# Nanobody variants against a DUF3127 domain-containing protein

The target is a DUF3127 domain-containing protein from Bacteroidota.

Target sequence: MSCELTGKLIEKLQPVSGESKNGKWEKQEFIIETNDQYPKKICISLWNDKVSILGNYAVGDKVKISVNVASREYNGRWFTDVTAWRIEKEADEGMNLPPVDDLPPDEMSGEDDLPF

Starting nanobody, numbered sequentially along the chain: QLQLQESGPGLVKPSETLSLTCTVSGGPLSVDRYASGWIRQPPGKGLEWIGHIDFFRLTDYNPSLENRVTISVDTSKNQFSLKLSSVTAADTAVYYCARILLTFFFPDDLLIQYRGQGTLVTVSS

Modelled complex:
Amino acid sequence: MSCELTGKLIEKLQPVSGESKNGKWEKQEFIIETNDQYPKKICISLWNDKVSILGNYAVGDKVKISVNVASREYNGRWFTDVTAWRIEKEADEGMNLPPVDDLPPDEMSGEDDLPF
Amino acid sequence: QLQLQESGPGLVKPSETLSLTCTVSGGPLSVDRYASGWIRQPPGKGLEWIGHIDFFRLTDYNPSLENRVTISVDTSKNQFSLKLSSVTAADTAVYYCARILLTFFFPDDLLIQYRGQGTLVTVSS
Repeated sequence: MSCELTGKLIEKLQPVSGESKNGKWEKQEFIIETNDQYPKKICISLWNDKVSILGNYAVGDKVKISVNVASREYNGRWFTDVTAWRIEKEADEGMNLPPVDDLPPDEMSGEDDLPF
Repeated sequence: QLQLQESGPGLVKPSETLSLTCTVSGGPLSVDRYASGWIRQPPGKGLEWIGHIDFFRLTDYNPSLENRVTISVDTSKNQFSLKLSSVTAADTAVYYCARILLTFFFPDDLLIQYRGQGTLVTVSS
């Protein structure tokens, strides 16, 4: 079951990386702003091989993001992570592209060369 | 860029306290989502996590060491420290200070963003 967020990509943060017992790791965060009466900014993480997905999108794009949300208690405090595993470009109003919900988005997104 | 540098005695006698300091330069000591931590590598063995102290000054220690370990912070000097009491020859290792990313999608892994060069501490009579 997916948890989905939508908004406008407003910032790509600088990637961070390092080492672990399981090899090298990479993380890149990005910020979306929701399109509602009270817009919210949401910081979302991509990990490892998923970091490259962000390169297919530009600041200003309207996106739909599939996320895992998980928390862990640590010394009486709860820490929450929002981790993306899929990003889709939200269809703009009046676009002639087919609706993304009913199509395999990876096949379509892999052929898109037009980030404006 | 952030740099971490270990300092302290390279030789400690058995039953005494091992004391190391890590000096952080090129950035702040405390950053949300990260902890300041200590790792060691005994000769011929893998890395062992000792413990860390987070942005909120909360500590977490390796259960096998927790009764002998204290990690503390000195923000005025941008430093954090390790004290390991009652040392034996088994505590001989290369000791590293590190900035550790706290994440909850990889709970059994230790994600090190930055690590110092390491300092050998030998426990010997």

All structures and binding outcomes here are computed, not measured.

## 1. I112Q/Q113F

In the binder's CDR3, Ile112 makes backbone hydrogen bonds to target Glu19 and Trp25, and Gln113 rests against that tryptophan. What does I112Q/Q113F do?

Prediction: Predicted affinity decreases, so the starting nanobody remains the working design. Phe113 takes over the backbone bonds while Gln112 lies against Trp25. This suggests the segment slips by one residue, which may explain why binder Leu111 loses Trp25.

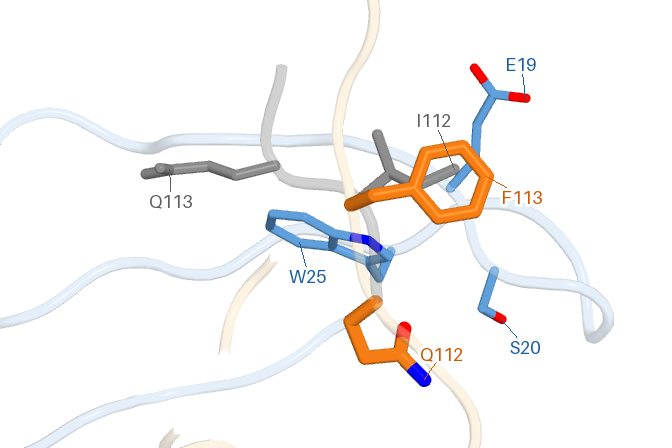
I112Q/Q113F near target Glu19 and Trp25, with the old binder overlaid on the new pose, old side chains gray, new ones orange and target residues blue. Here and below, any dashes link polar atoms that lie close in one sampled model; some don't hold up in repeat predictions, and the text doesn't count them.

## 2. F105E

CDR3 Phe105 touches target Asn68, Asp81 and Thr83. How does the acidic replacement F105E fare?

Prediction: Predicted affinity increases, and F105E is carried forward. Glu105 contacts target Trp47 and hydrogen-bonds to Thr83. A carboxylate can accept a bond from the threonine hydroxyl, which probably suits this partly polar patch better than a phenyl ring.

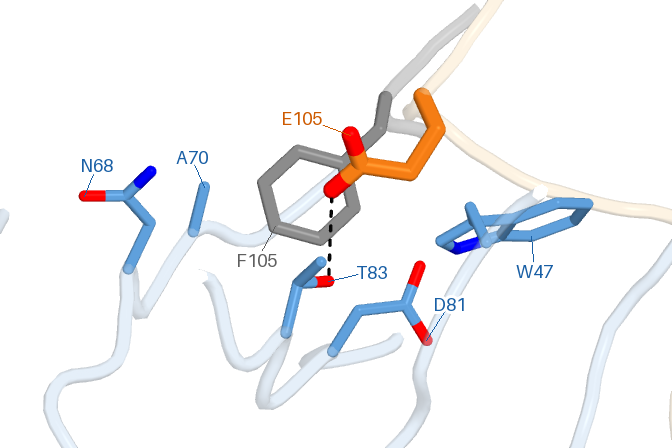
F105E among target Trp47, Asn68, Asp81 and Thr83.

## 3. R33V

Arg33 in CDR1 sits near target Lys27, forms a salt bridge with Asp81 and hydrogen-bonds to the Thr80 backbone. What follows from R33V?

Prediction: The replacement decreases predicted affinity and is dropped. Val33 makes no lasting contact, and binder Phe56 leaves target Arg77. Losing arginine's polar bonds likely outweighs any relief from repulsion by Lys27.

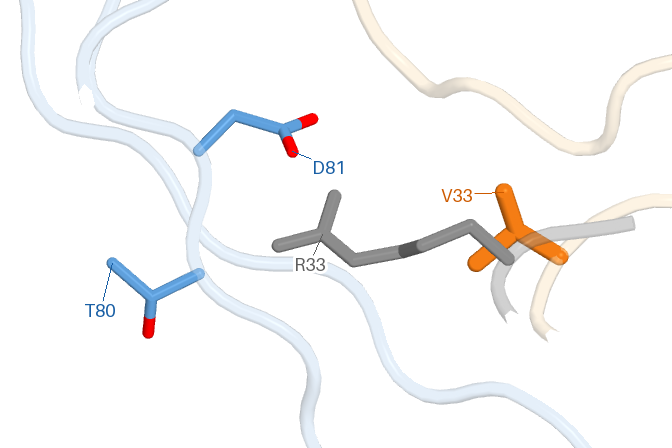
R33V beside target Thr80 and Asp81.

## 4. L102F/D109S

Within CDR3, Leu102 touches target Tyr74, while Asp109 hydrogen-bonds to the target loop at Ser20, Lys21 and Asn22. What happens with L102F/D109S?

Prediction: Predicted affinity decreases, and neither replacement stays. Phe102 reaches target Phe79 as well as Tyr74, but Ser109 bonds only to Asn22. The thinner hydrogen-bond network may cost more than the aromatic contact returns, though the effects are not separated.

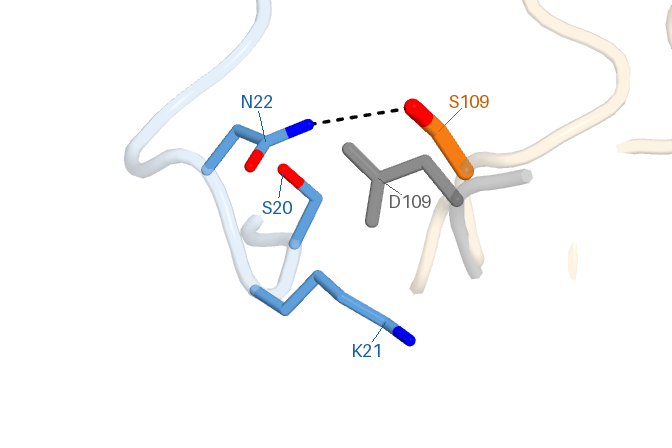
D109S at target Ser20, Lys21 and Asn22.

## 5. F104R/L111V

CDR3 Phe104 lies against target Ala70 and Arg72, and binder Leu111 against target Trp25 and Trp47. What is the effect of F104R/L111V?

Prediction: Predicted affinity decreases sharply, and the working design stands. Arg104 adds contact with target Ser71 and a backbone hydrogen bond to Asp81, while Val111 loses Trp47. Either the shorter hydrophobic side chain or a positive charge beside Arg72 could be responsible.

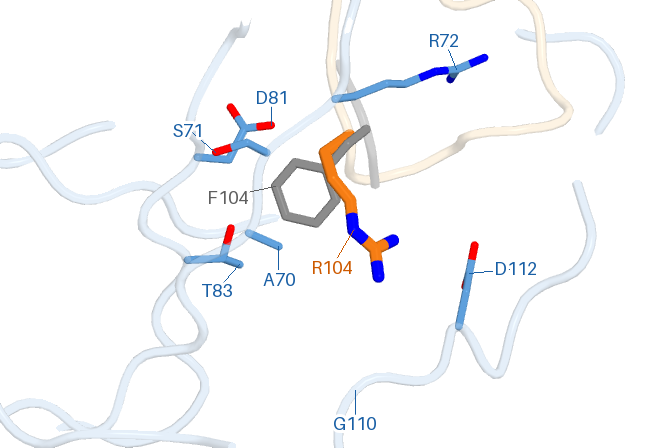
F104R with target Ala70, Ser71, Arg72 and Asp81.

## 6. Y34P

Tyr34 in CDR1 only grazes target Val16. Does Y34P matter?

Prediction: With predicted affinity decreasing, Tyr34 stays. Pro34 has no stable target contact, and binder Asp54 parts from target Tyr74. The contacts explain little, but proline may distort the backbone next to binder Arg33.

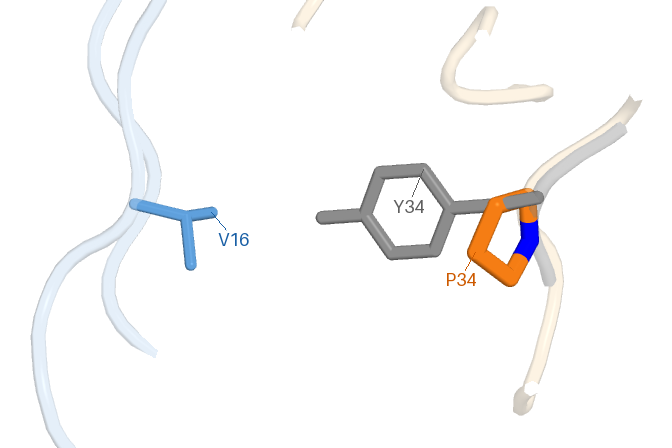
Y34P near target Val16.

## 7. F104P

Binder Phe104 still rests on target Ala70 and Arg72. What does F104P bring?

Prediction: Predicted affinity increases greatly, and F104P joins the working design. Pro104 fits against target Ala70, Ser71, Arg72 and Asp81. Binder Leu102 gains target Phe79, and binder Thr103 makes a backbone hydrogen bond to Tyr74, which loses its contacts with CDR2 His52 and Asp54. The compact, rigid ring plausibly holds CDR3 in a shape that matches these strands.

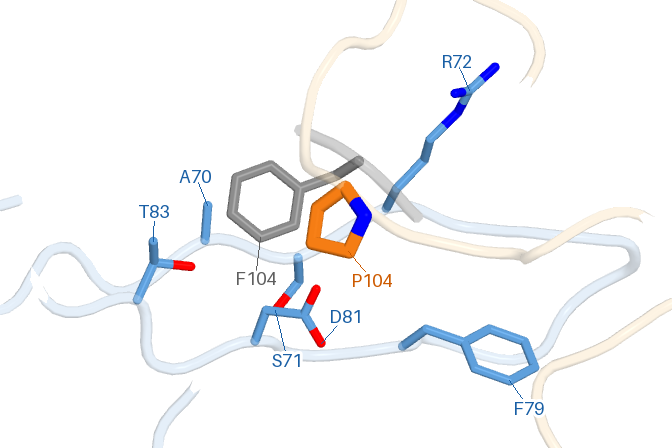
F104P beside target Ala70, Ser71, Arg72 and Asp81.

## 8. D54N/T103V

CDR2 Asp54 now has no stable contact, whereas CDR3 Thr103 touches target Trp47 and hydrogen-bonds to Tyr74 and Asp81. How does D54N/T103V compare?

Prediction: A large decrease in predicted affinity rules the pair out. Asn54 touches Tyr74, but Val103 keeps only Trp47. Valine has a methyl in place of threonine's hydroxyl, so lost hydrogen bonding is a likely cause, although D54N may contribute.

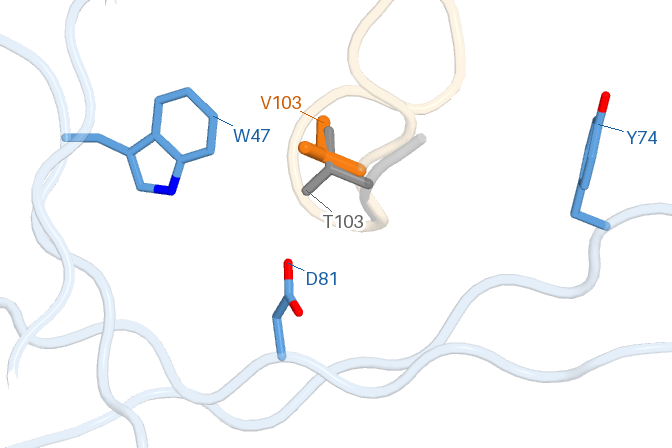
T103V among target Trp47, Tyr74 and Asp81.

## 9. F106N

Phe106 in CDR3 leans on target Trp47. What comes of F106N?

Prediction: Predicted affinity decreases, so Phe106 is retained. Asn106 makes no persistent contact, probably because a small polar amide cannot cover the indole as a phenyl ring does.

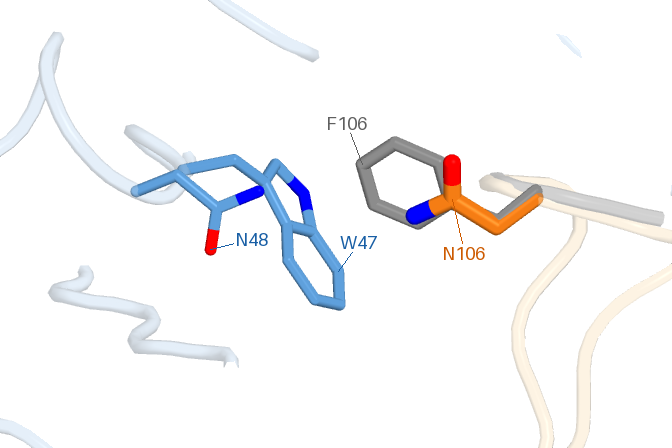
F106N near target Trp47 and Asn48.

## 10. R33F

In the working design, Arg33 touches target Phe79 and pairs with Asp81. Where does R33F lead?

Prediction: It leads to decreased predicted affinity and is set aside. Phe33 keeps the Phe79 contact but cannot form the salt bridge. Together with R33V, this suggests that hydrophobic bulk is no substitute for the charge pair.

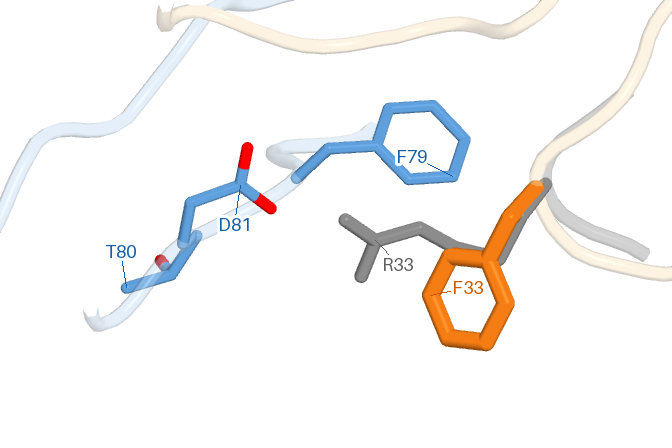
R33F with target Phe79, Thr80 and Asp81.

## 11. L58T/F106L

CDR2 Leu58 contacts target Asn75, and CDR3 Phe106 contacts target Trp47. What does L58T/F106L change?

Prediction: Predicted affinity decreases steeply, and both replacements are discarded. Thr58 and Leu106 keep the same partners, while binder Leu102 loses target Phe79 and binder Pro107 meets target Arg72. CDR3 may settle differently, but these contacts do not explain so large a drop.

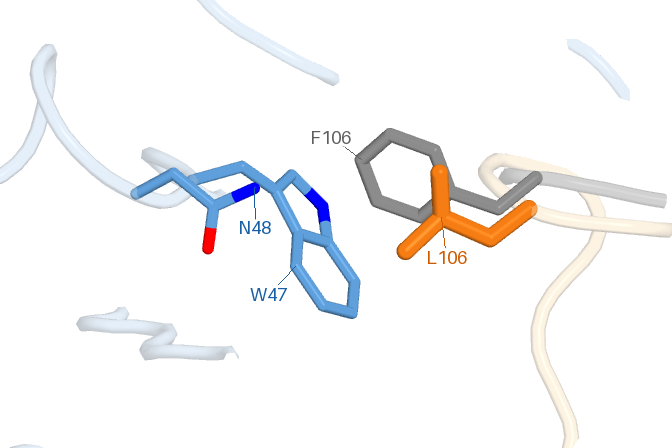
F106L beside target Trp47 and Asn48.

## 12. L111W

CDR3 Leu111 nestles against target Trp25 and Trp47. How does the larger side chain of L111W fare?

Prediction: The variant shows a large decrease in predicted affinity and is not kept. Trp111 touches both tryptophans, but binder Leu102 loses target Phe79 and binder Asp109 no longer rests against Asn22. The bulky ring may displace other parts of CDR3.

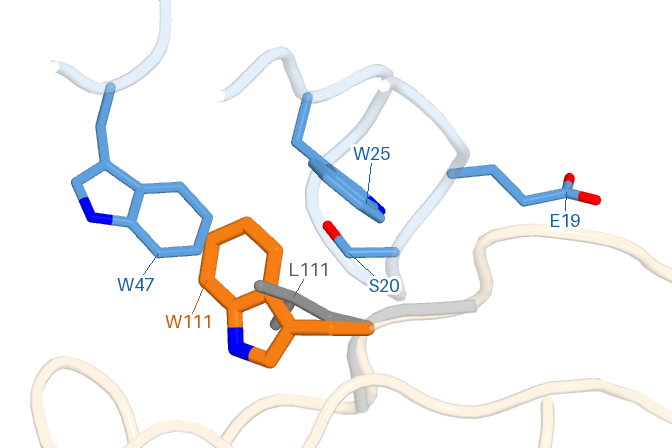
L111W with target Trp25 and Trp47.

## 13. T59I/L102F

The backbone of CDR2 Thr59 hydrogen-bonds to target Asn75, and CDR3 Leu102 touches target Tyr74 and Phe79. What results from T59I/L102F?

Prediction: Predicted affinity decreases, leaving the working design as it is. Ile59 loses Asn75, Phe102 holds only Tyr74, and binder Thr103 gives up its backbone bond to that tyrosine. Either replacement might disturb the local fit, since L102F is never tested alone.

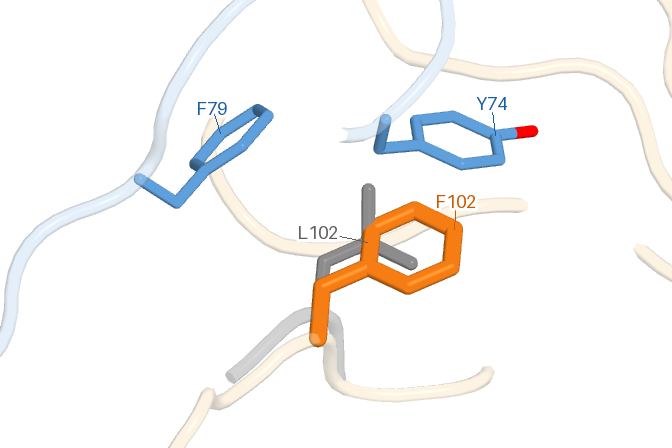
L102F near target Tyr74 and Phe79.

## 14. F106L/L111F

Binder Phe106 and Leu111 share target Trp47, and Leu111 also meets Trp25. What if they trade side chains in F106L/L111F?

Prediction: The exchange decreases predicted affinity and is not adopted. Phe111 contacts both tryptophans, but Leu106 has no steady partner. As with F106N, losing the ring at 106 may matter, as may the extra bulk at 111.

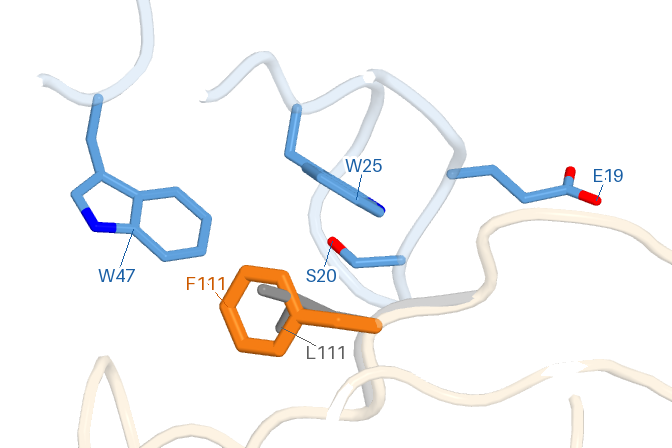
L111F beside target Trp25 and Trp47.

## 15. L58G/Q113N

Leu58 in CDR2 rests on target Asn75, and Gln113 in CDR3 on target Trp25. What does shortening both with L58G/Q113N do?

Prediction: Predicted affinity increases, and both replacements are kept. Gly58 only brushes Asn75, while Asn113 retains Trp25 and hydrogen-bonds to the backbone of target Ser17. Binder Leu102 loses target Phe79. The shorter amide may be better placed for bonding, but neither replacement can be credited alone.

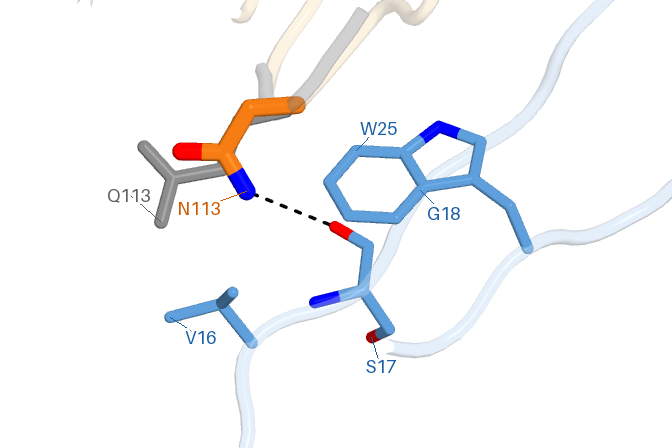
Q113N among target Val16, Ser17, Gly18 and Trp25.

## What does this target want from a binder?

The best design carries L58G/F104P/F105E/Q113N, and its predicted affinity is far above that of the start.

Final sequence: QLQLQESGPGLVKPSETLSLTCTVSGGPLSVDRYASGWIRQPPGKGLEWIGHIDFFRGTDYNPSLENRVTISVDTSKNQFSLKLSSVTAADTAVYYCARILLTPEFPDDLLINYRGQGTLVTVSS

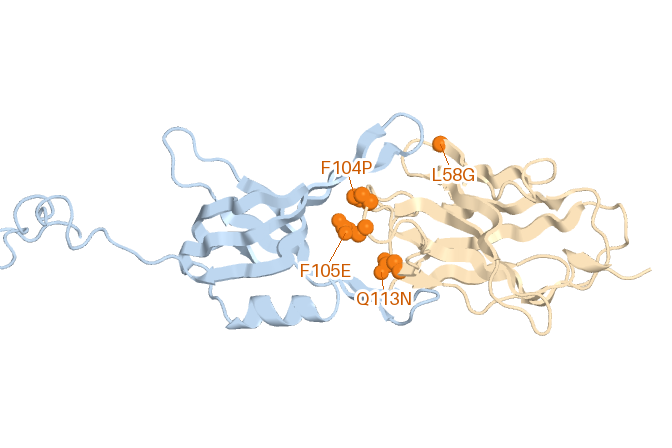
The final complex, with the target pale blue, the binder pale orange and side chains that differ from the start as orange spheres.

The predictions favor an interface carried mainly by CDR3. Binder Leu101 and Leu111 cover target Trp25 and Trp47, with aromatic Phe106 also on Trp47. Along the target strands, they favor rigid proline at binder position 104, flanked by hydrogen-bonding threonine at 103 and glutamate at 105, even though that glutamate lies near target Asp81.

Polar contacts surround this core: binder Arg33 pairs with target Asp81, Asp109 bonds to the target's Ser20 to Asn22 loop, the Ile112 backbone and Arg115 engage target Glu19, and Asn113 reaches target Ser17. Binder position 58 can do without a side chain, at least alongside Asn113.

In the binder, the predictions disfavor hydrophobic replacements at 33, proline at 34, asparagine at 106 and tryptophan at 111. Evidence against Phe102, Val103, Arg104, Leu106, Ser109, Val111, Phe111 and I112Q/Q113F comes only from paired replacements, so their individual costs remain uncertain.